Tuning a nanobody against an HTH cro/C1-type domain-containing protein

The target is an HTH cro/C1-type domain-containing protein: MRRYDYSKLRGKIKEKLGTEGIFANKIGRTQNFVSKVFNNGTYFGQEDIARSAEILGIPVNEIGIYFFTSEVHKKETLK

The starting nanobody binder, numbered sequentially along its chain, is: QVQLVESGGGLVQAGGSLRLSCAASGATSGLVLVTWFRQAPGKEREFVAAVLIGSGTATYLPSVKGRFTISRDNAKNTVYLQMSSLKPEDTAVYYCGGLTAVPGSETRLKPYWGQGTQVTVSS

All structures and binding effects here, however plausible, are computed rather than measured.

Q: What do the binder substitutions L33→H + G97→H do to affinity for the target?

A: They lower predicted affinity sharply. L33 in CDR1 rests against target Q46 and F68, while G97 in CDR3 only grazes Q46. The variant has no reliable pose. Lost hydrophobic packing or crowding could be responsible, and the starting design stays.

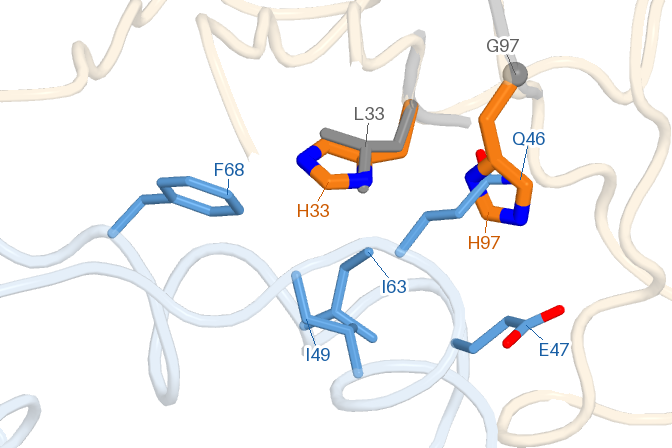
L33→H + G97→H on the earlier pose near target Q46 and F68, with old side chains gray, new ones orange and target residues blue. Dashes in these pictures mark polar contacts in a single prediction; the text follows the consensus of the predictions, so the two can differ.

Q: What's the likely effect of L33→F?

A: A predicted loss in binding, with no dependable pose. Phenylalanine keeps the position hydrophobic, so the space beside target Q46 and F68 may suit leucine's shape better than a rigid ring.

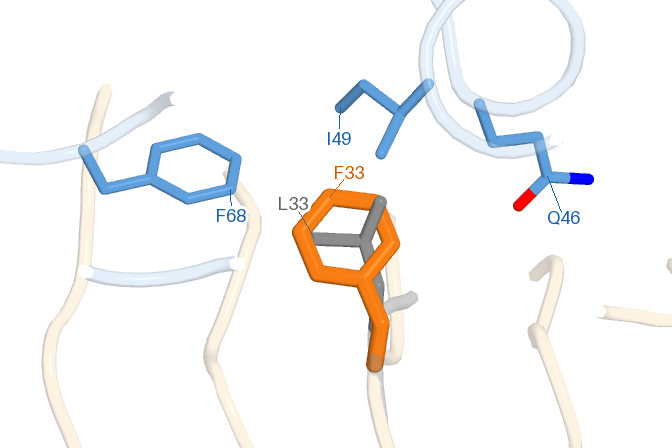
L33→F beside target Q46, I49 and F68.

Q: Will T35→A + P111→L let the binder engage the target more strongly?

A: No, much less strongly, as modelled. T35 in CDR1 and P111 in CDR3 only brush target Q46, yet the variant cannot be placed reliably. Such light contacts do not explain so large a loss.

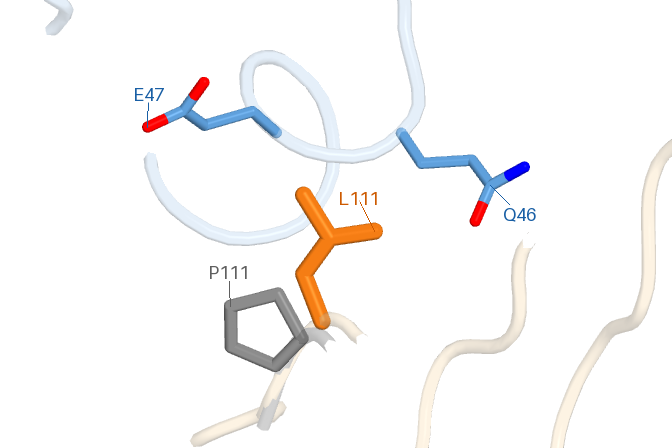
P111→L near target Q46 and E47.

Q: Would L99→K + R108→Y bind any differently from the best design so far?

A: No, predicted binding is essentially the same, although the pose changes. Originally, CDR3's L99 lies against target Q46, I49 and A50, and R108 against target E54. Now K99 hydrogen-bonds to the backbone of target N25 and K26, and Y108 to target R29. A similar outcome can thus hide a different interface. Neither substitution is kept.

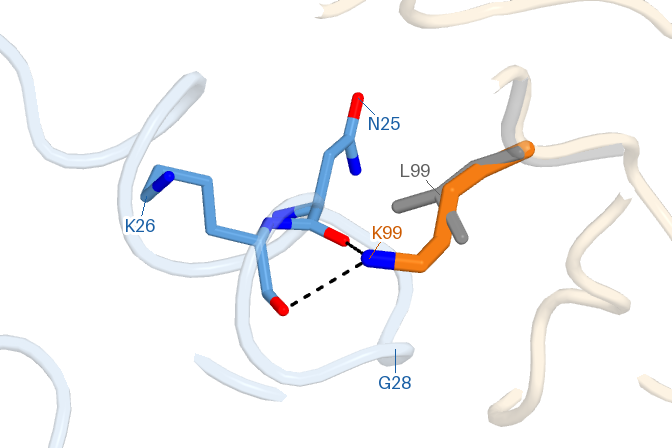
L99→K near target N25, K26 and G28, with the old binder laid onto the new pose.

Q: How does L109→I + Y112→N affect affinity?

A: Predicted affinity decreases, and the pose becomes uncertain. In CDR3, L109 touches target A50 and V60, while Y112 hydrogen-bonds to target Q46 through its backbone. Asparagine could in principle keep that bond, but either substitution might reshape the loop.

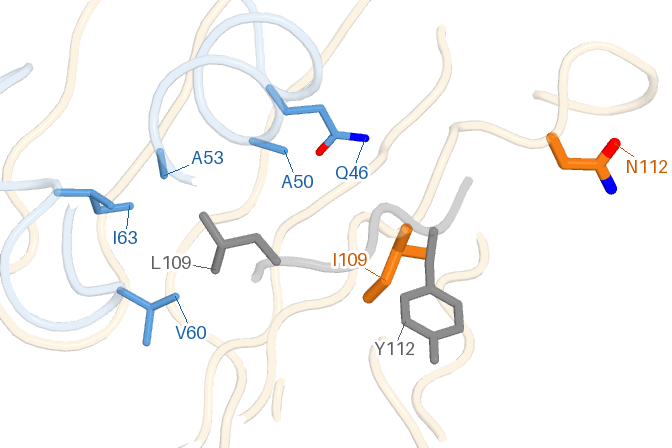
L109→I + Y112→N on the earlier pose, near target Q46, A50 and V60.

Q: What does L33→M + L109→R do to affinity?

A: It lowers computed affinity greatly, leaving no clear pose. Arginine brings charge to the nonpolar patch at target A50 and V60, a plausible cost. Methionine may also fit less well against target Q46 and F68.

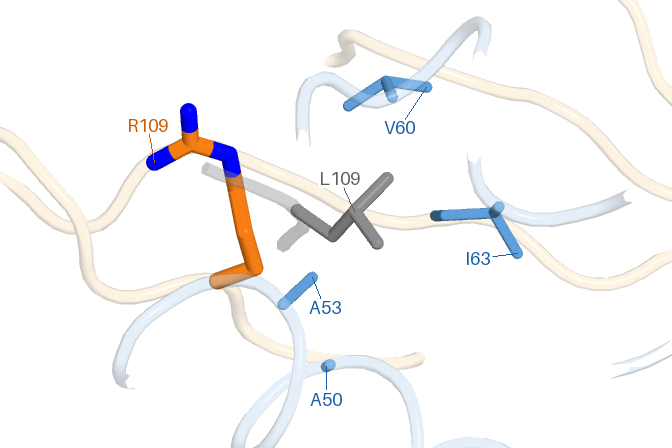
L109→R beside target A50, A53, V60 and I63.

Q: What's the likely effect of L99→P?

A: A large predicted loss, without a settled pose. Proline is shorter than leucine and restricts the backbone, so it probably gives up packing against target Q46, I49 and A50 and may distort CDR3.

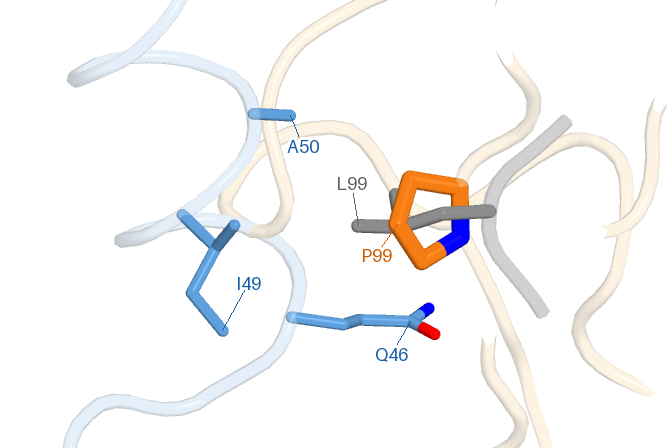
L99→P on the earlier pose, beside target Q46, I49 and A50.

Q: Will L99→F let the binder engage the target more strongly?

A: No, it is predicted to engage less strongly, and its placement is unclear. The helical surface at target Q46, I49 and A50 seems to accommodate leucine better than a larger, flat ring.

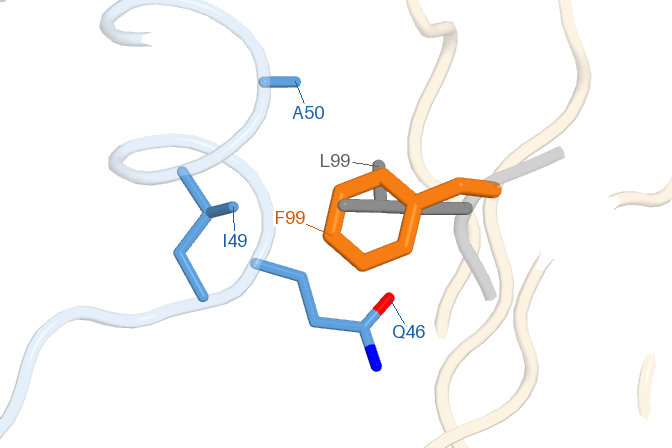
L99→F beside target Q46, I49 and A50.

Q: Would G98→P + L109→D bind any differently from the best design so far, still the starting sequence?

A: Yes, far more weakly in the prediction, with no trustworthy pose. G98's backbone hydrogen-bonds to target Q46, which proline could disrupt. Aspartate at 109 would face target A50 and V60, which offer nothing to compensate for burying a charge.

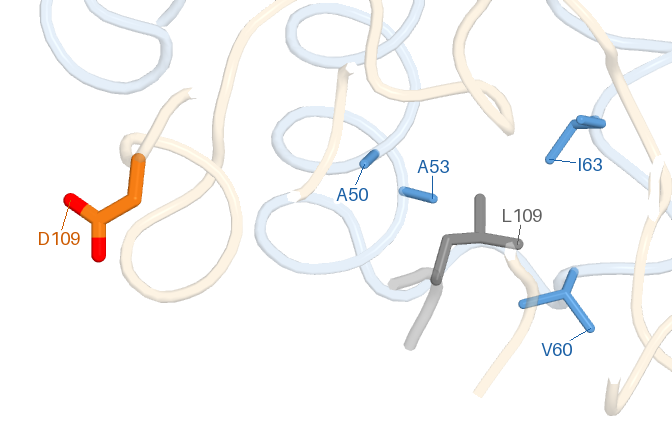
L109→D on the earlier pose, near target A50, A53 and V60.

Q: How does A58→T affect affinity?

A: Predicted affinity increases, and the substitution is kept. A58 in CDR2 makes a backbone hydrogen bond to target Y4, whereas T58 has no consistent contact in this model. Elsewhere, framework W113 gains a hydrogen bond to target E47, and binder F37 loses contact with target Q46. The local contacts do not explain the gain.

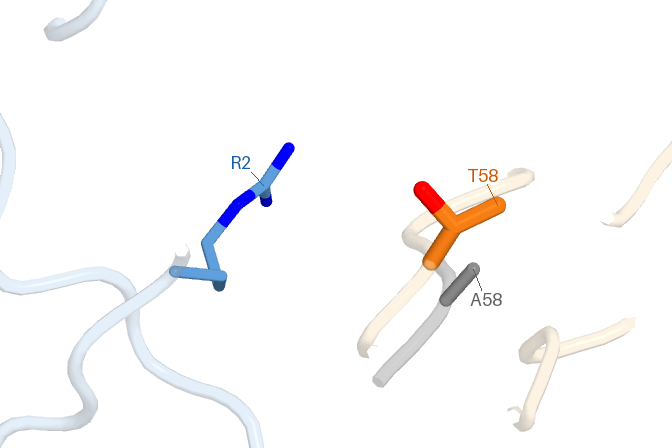
A58→T near target R2.

Q: What does L109→I do to the affinity of this T58 design?

A: It lowers predicted affinity steeply, and no reliable pose emerges. L109 here contacts target A50, V60 and I63. Isoleucine is similarly hydrophobic but branches closer to the backbone, suggesting that shape matters at this patch.

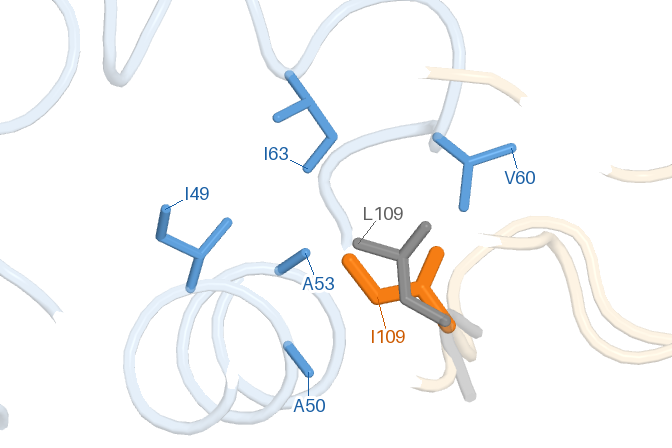
L109→I beside target A50, V60 and I63.

Q: What's the likely effect of E106→P + L109→P?

A: A predicted gain in binding, and both are carried forward. P106 preserves the backbone-to-backbone hydrogen bond with target V60. P109 still touches target A50 and V60, trading I63 for A53. Binder T35 gains a hydrogen bond to target Q46 as binder G98 loses its own. The prolines may stiffen CDR3 in a shape that fits.

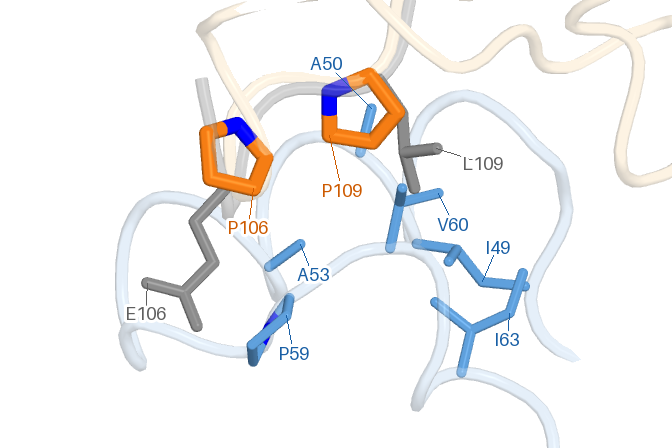
E106→P + L109→P near target A50, A53, P59 and V60.

Q: Will T57→S + T59→S let the binder engage the target more strongly?

A: Yes, modelled binding is stronger, and both CDR2 serines stay. Position 57 keeps its contact with target F68 and position 59 with target Y43, but both let go of target Y4, including T59's hydrogen bond. Removing two methyl groups might ease the fit, though the contacts alone do not explain the improvement.

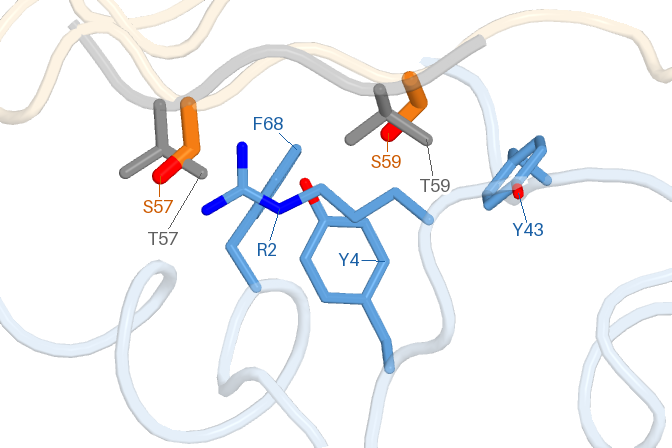
T57→S + T59→S near target Y4, Y43 and F68.

Q: Would V32→T + L99→Y bind any differently from the best design so far?

A: Yes, it is expected to bind much more weakly, and its pose is unresolved. Threonine adds a hydroxyl where V32 meets target V60. Tyrosine puts a ring against target Q46, I49 and A50, recalling L99→F. Either could contribute.

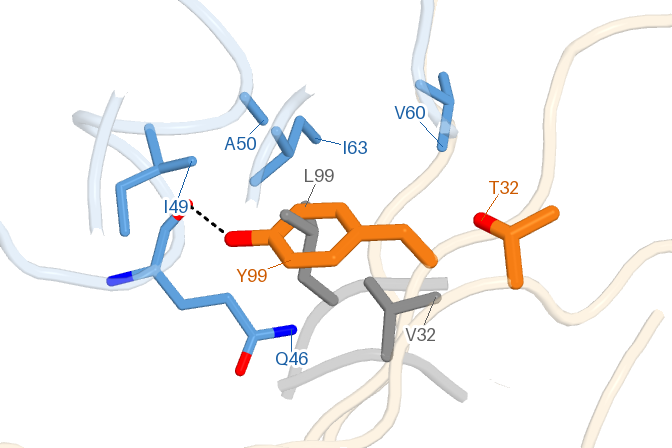
V32→T + L99→Y near target Q46, I49, A50 and V60.

Q: How does P111→S affect affinity?

A: Computed affinity falls sharply, with no convincing pose. P111 now nestles against target Q46, E47 and A50. Serine probably sacrifices both the ring's packing surface and its restraint on the loop.

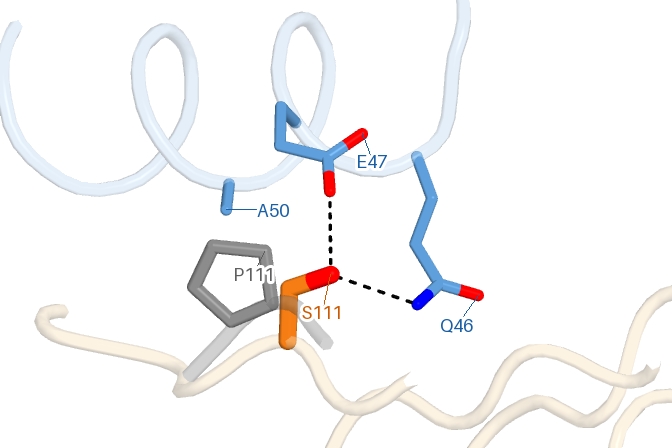
P111→S beside target Q46, E47 and A50.

Q: What does L52→D + P109→R do to affinity?

A: It lowers predicted affinity greatly, leaving the pose undefined. L52 in CDR2 contacts target I63 and F68, and P109 covers target A50, A53 and V60. Both substitutions bring charge to nonpolar surfaces, the likely problem.

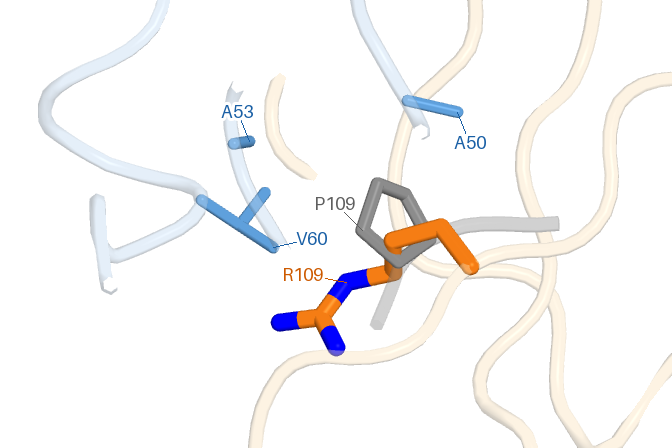
P109→R beside target A50, A53 and V60.

Q: What's the likely effect of P109→L?

A: A predicted loss, so proline stays. Leucine regains target I63 but gives up A53, while binder L33 and T35 lose their contacts with target Q46. This round isolates position 109 and supports a contribution from P109 itself.

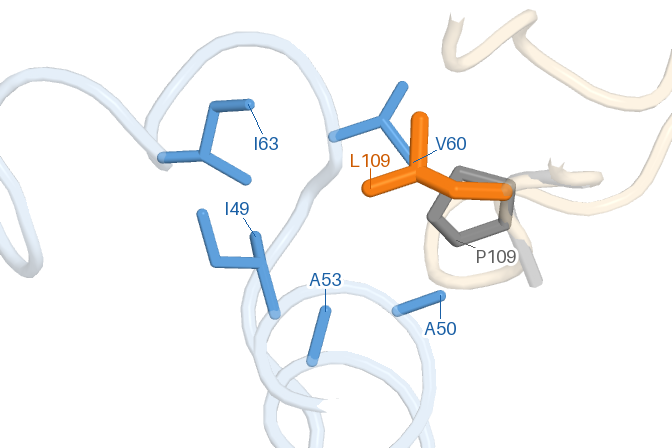
P109→L near target A50, A53, V60 and I63.

Q: Will V32→L + P111→A let the binder engage the target more strongly?

A: No, predicted binding is far weaker. L32 keeps valine's contact with target V60, but A111 no longer reaches target A50. Binder L52 and S57 also lose target I63 and F68, respectively. This echoes P111→S, although V32→L may share the blame.

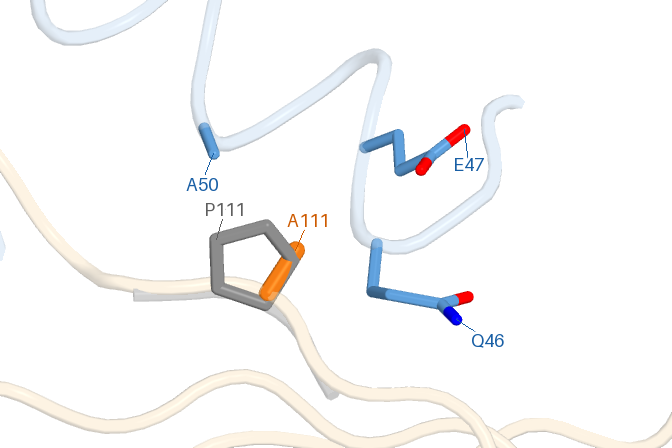
P111→A beside target Q46, E47 and A50.

The best design overall carries T57→S + A58→T + T59→S + E106→P + L109→P and is predicted to bind far better than the start: QVQLVESGGGLVQAGGSLRLSCAASGATSGLVLVTWFRQAPGKEREFVAAVLIGSGSTSYLPSVKGRFTISRDNAKNTVYLQMSSLKPEDTAVYYCGGLTAVPGSPTRPKPYWGQGTQVTVSS

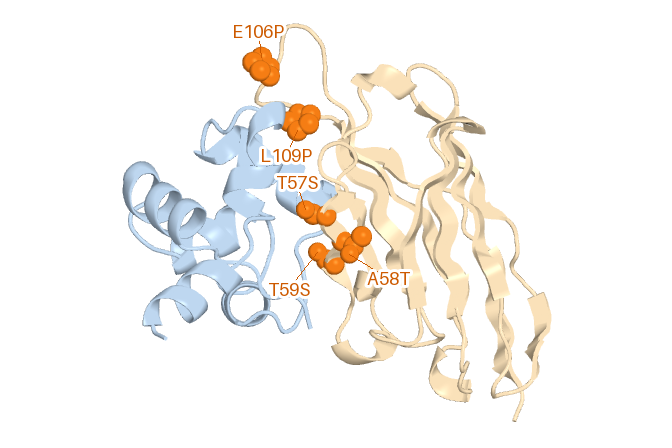
The final complex, with the target pale blue, the binder pale orange and the substituted side chains as orange spheres.

The predictions favor a binder that lays compact, nonpolar CDR3 side chains along the target helix from Q46 to E54 and against target V60. That means leucine at 99 and prolines at 109 and 111, with P106 supplying a backbone hydrogen bond. Binder L33 and L52 cover target F68, while binder T35, Y112 and W113 hydrogen-bond to target Q46 or E47. In CDR2, the small polar residues S57, T58 and S59 are favored, though the serines are tested only together.

The predictions argue against charge at 52 or 109, on evidence from paired substitutions, and against aromatic rings at 33 or 99, proline at 99, isoleucine at 109 and replacing P111. At these nonpolar contacts, the target appears to want a matching shape as well as hydrophobicity.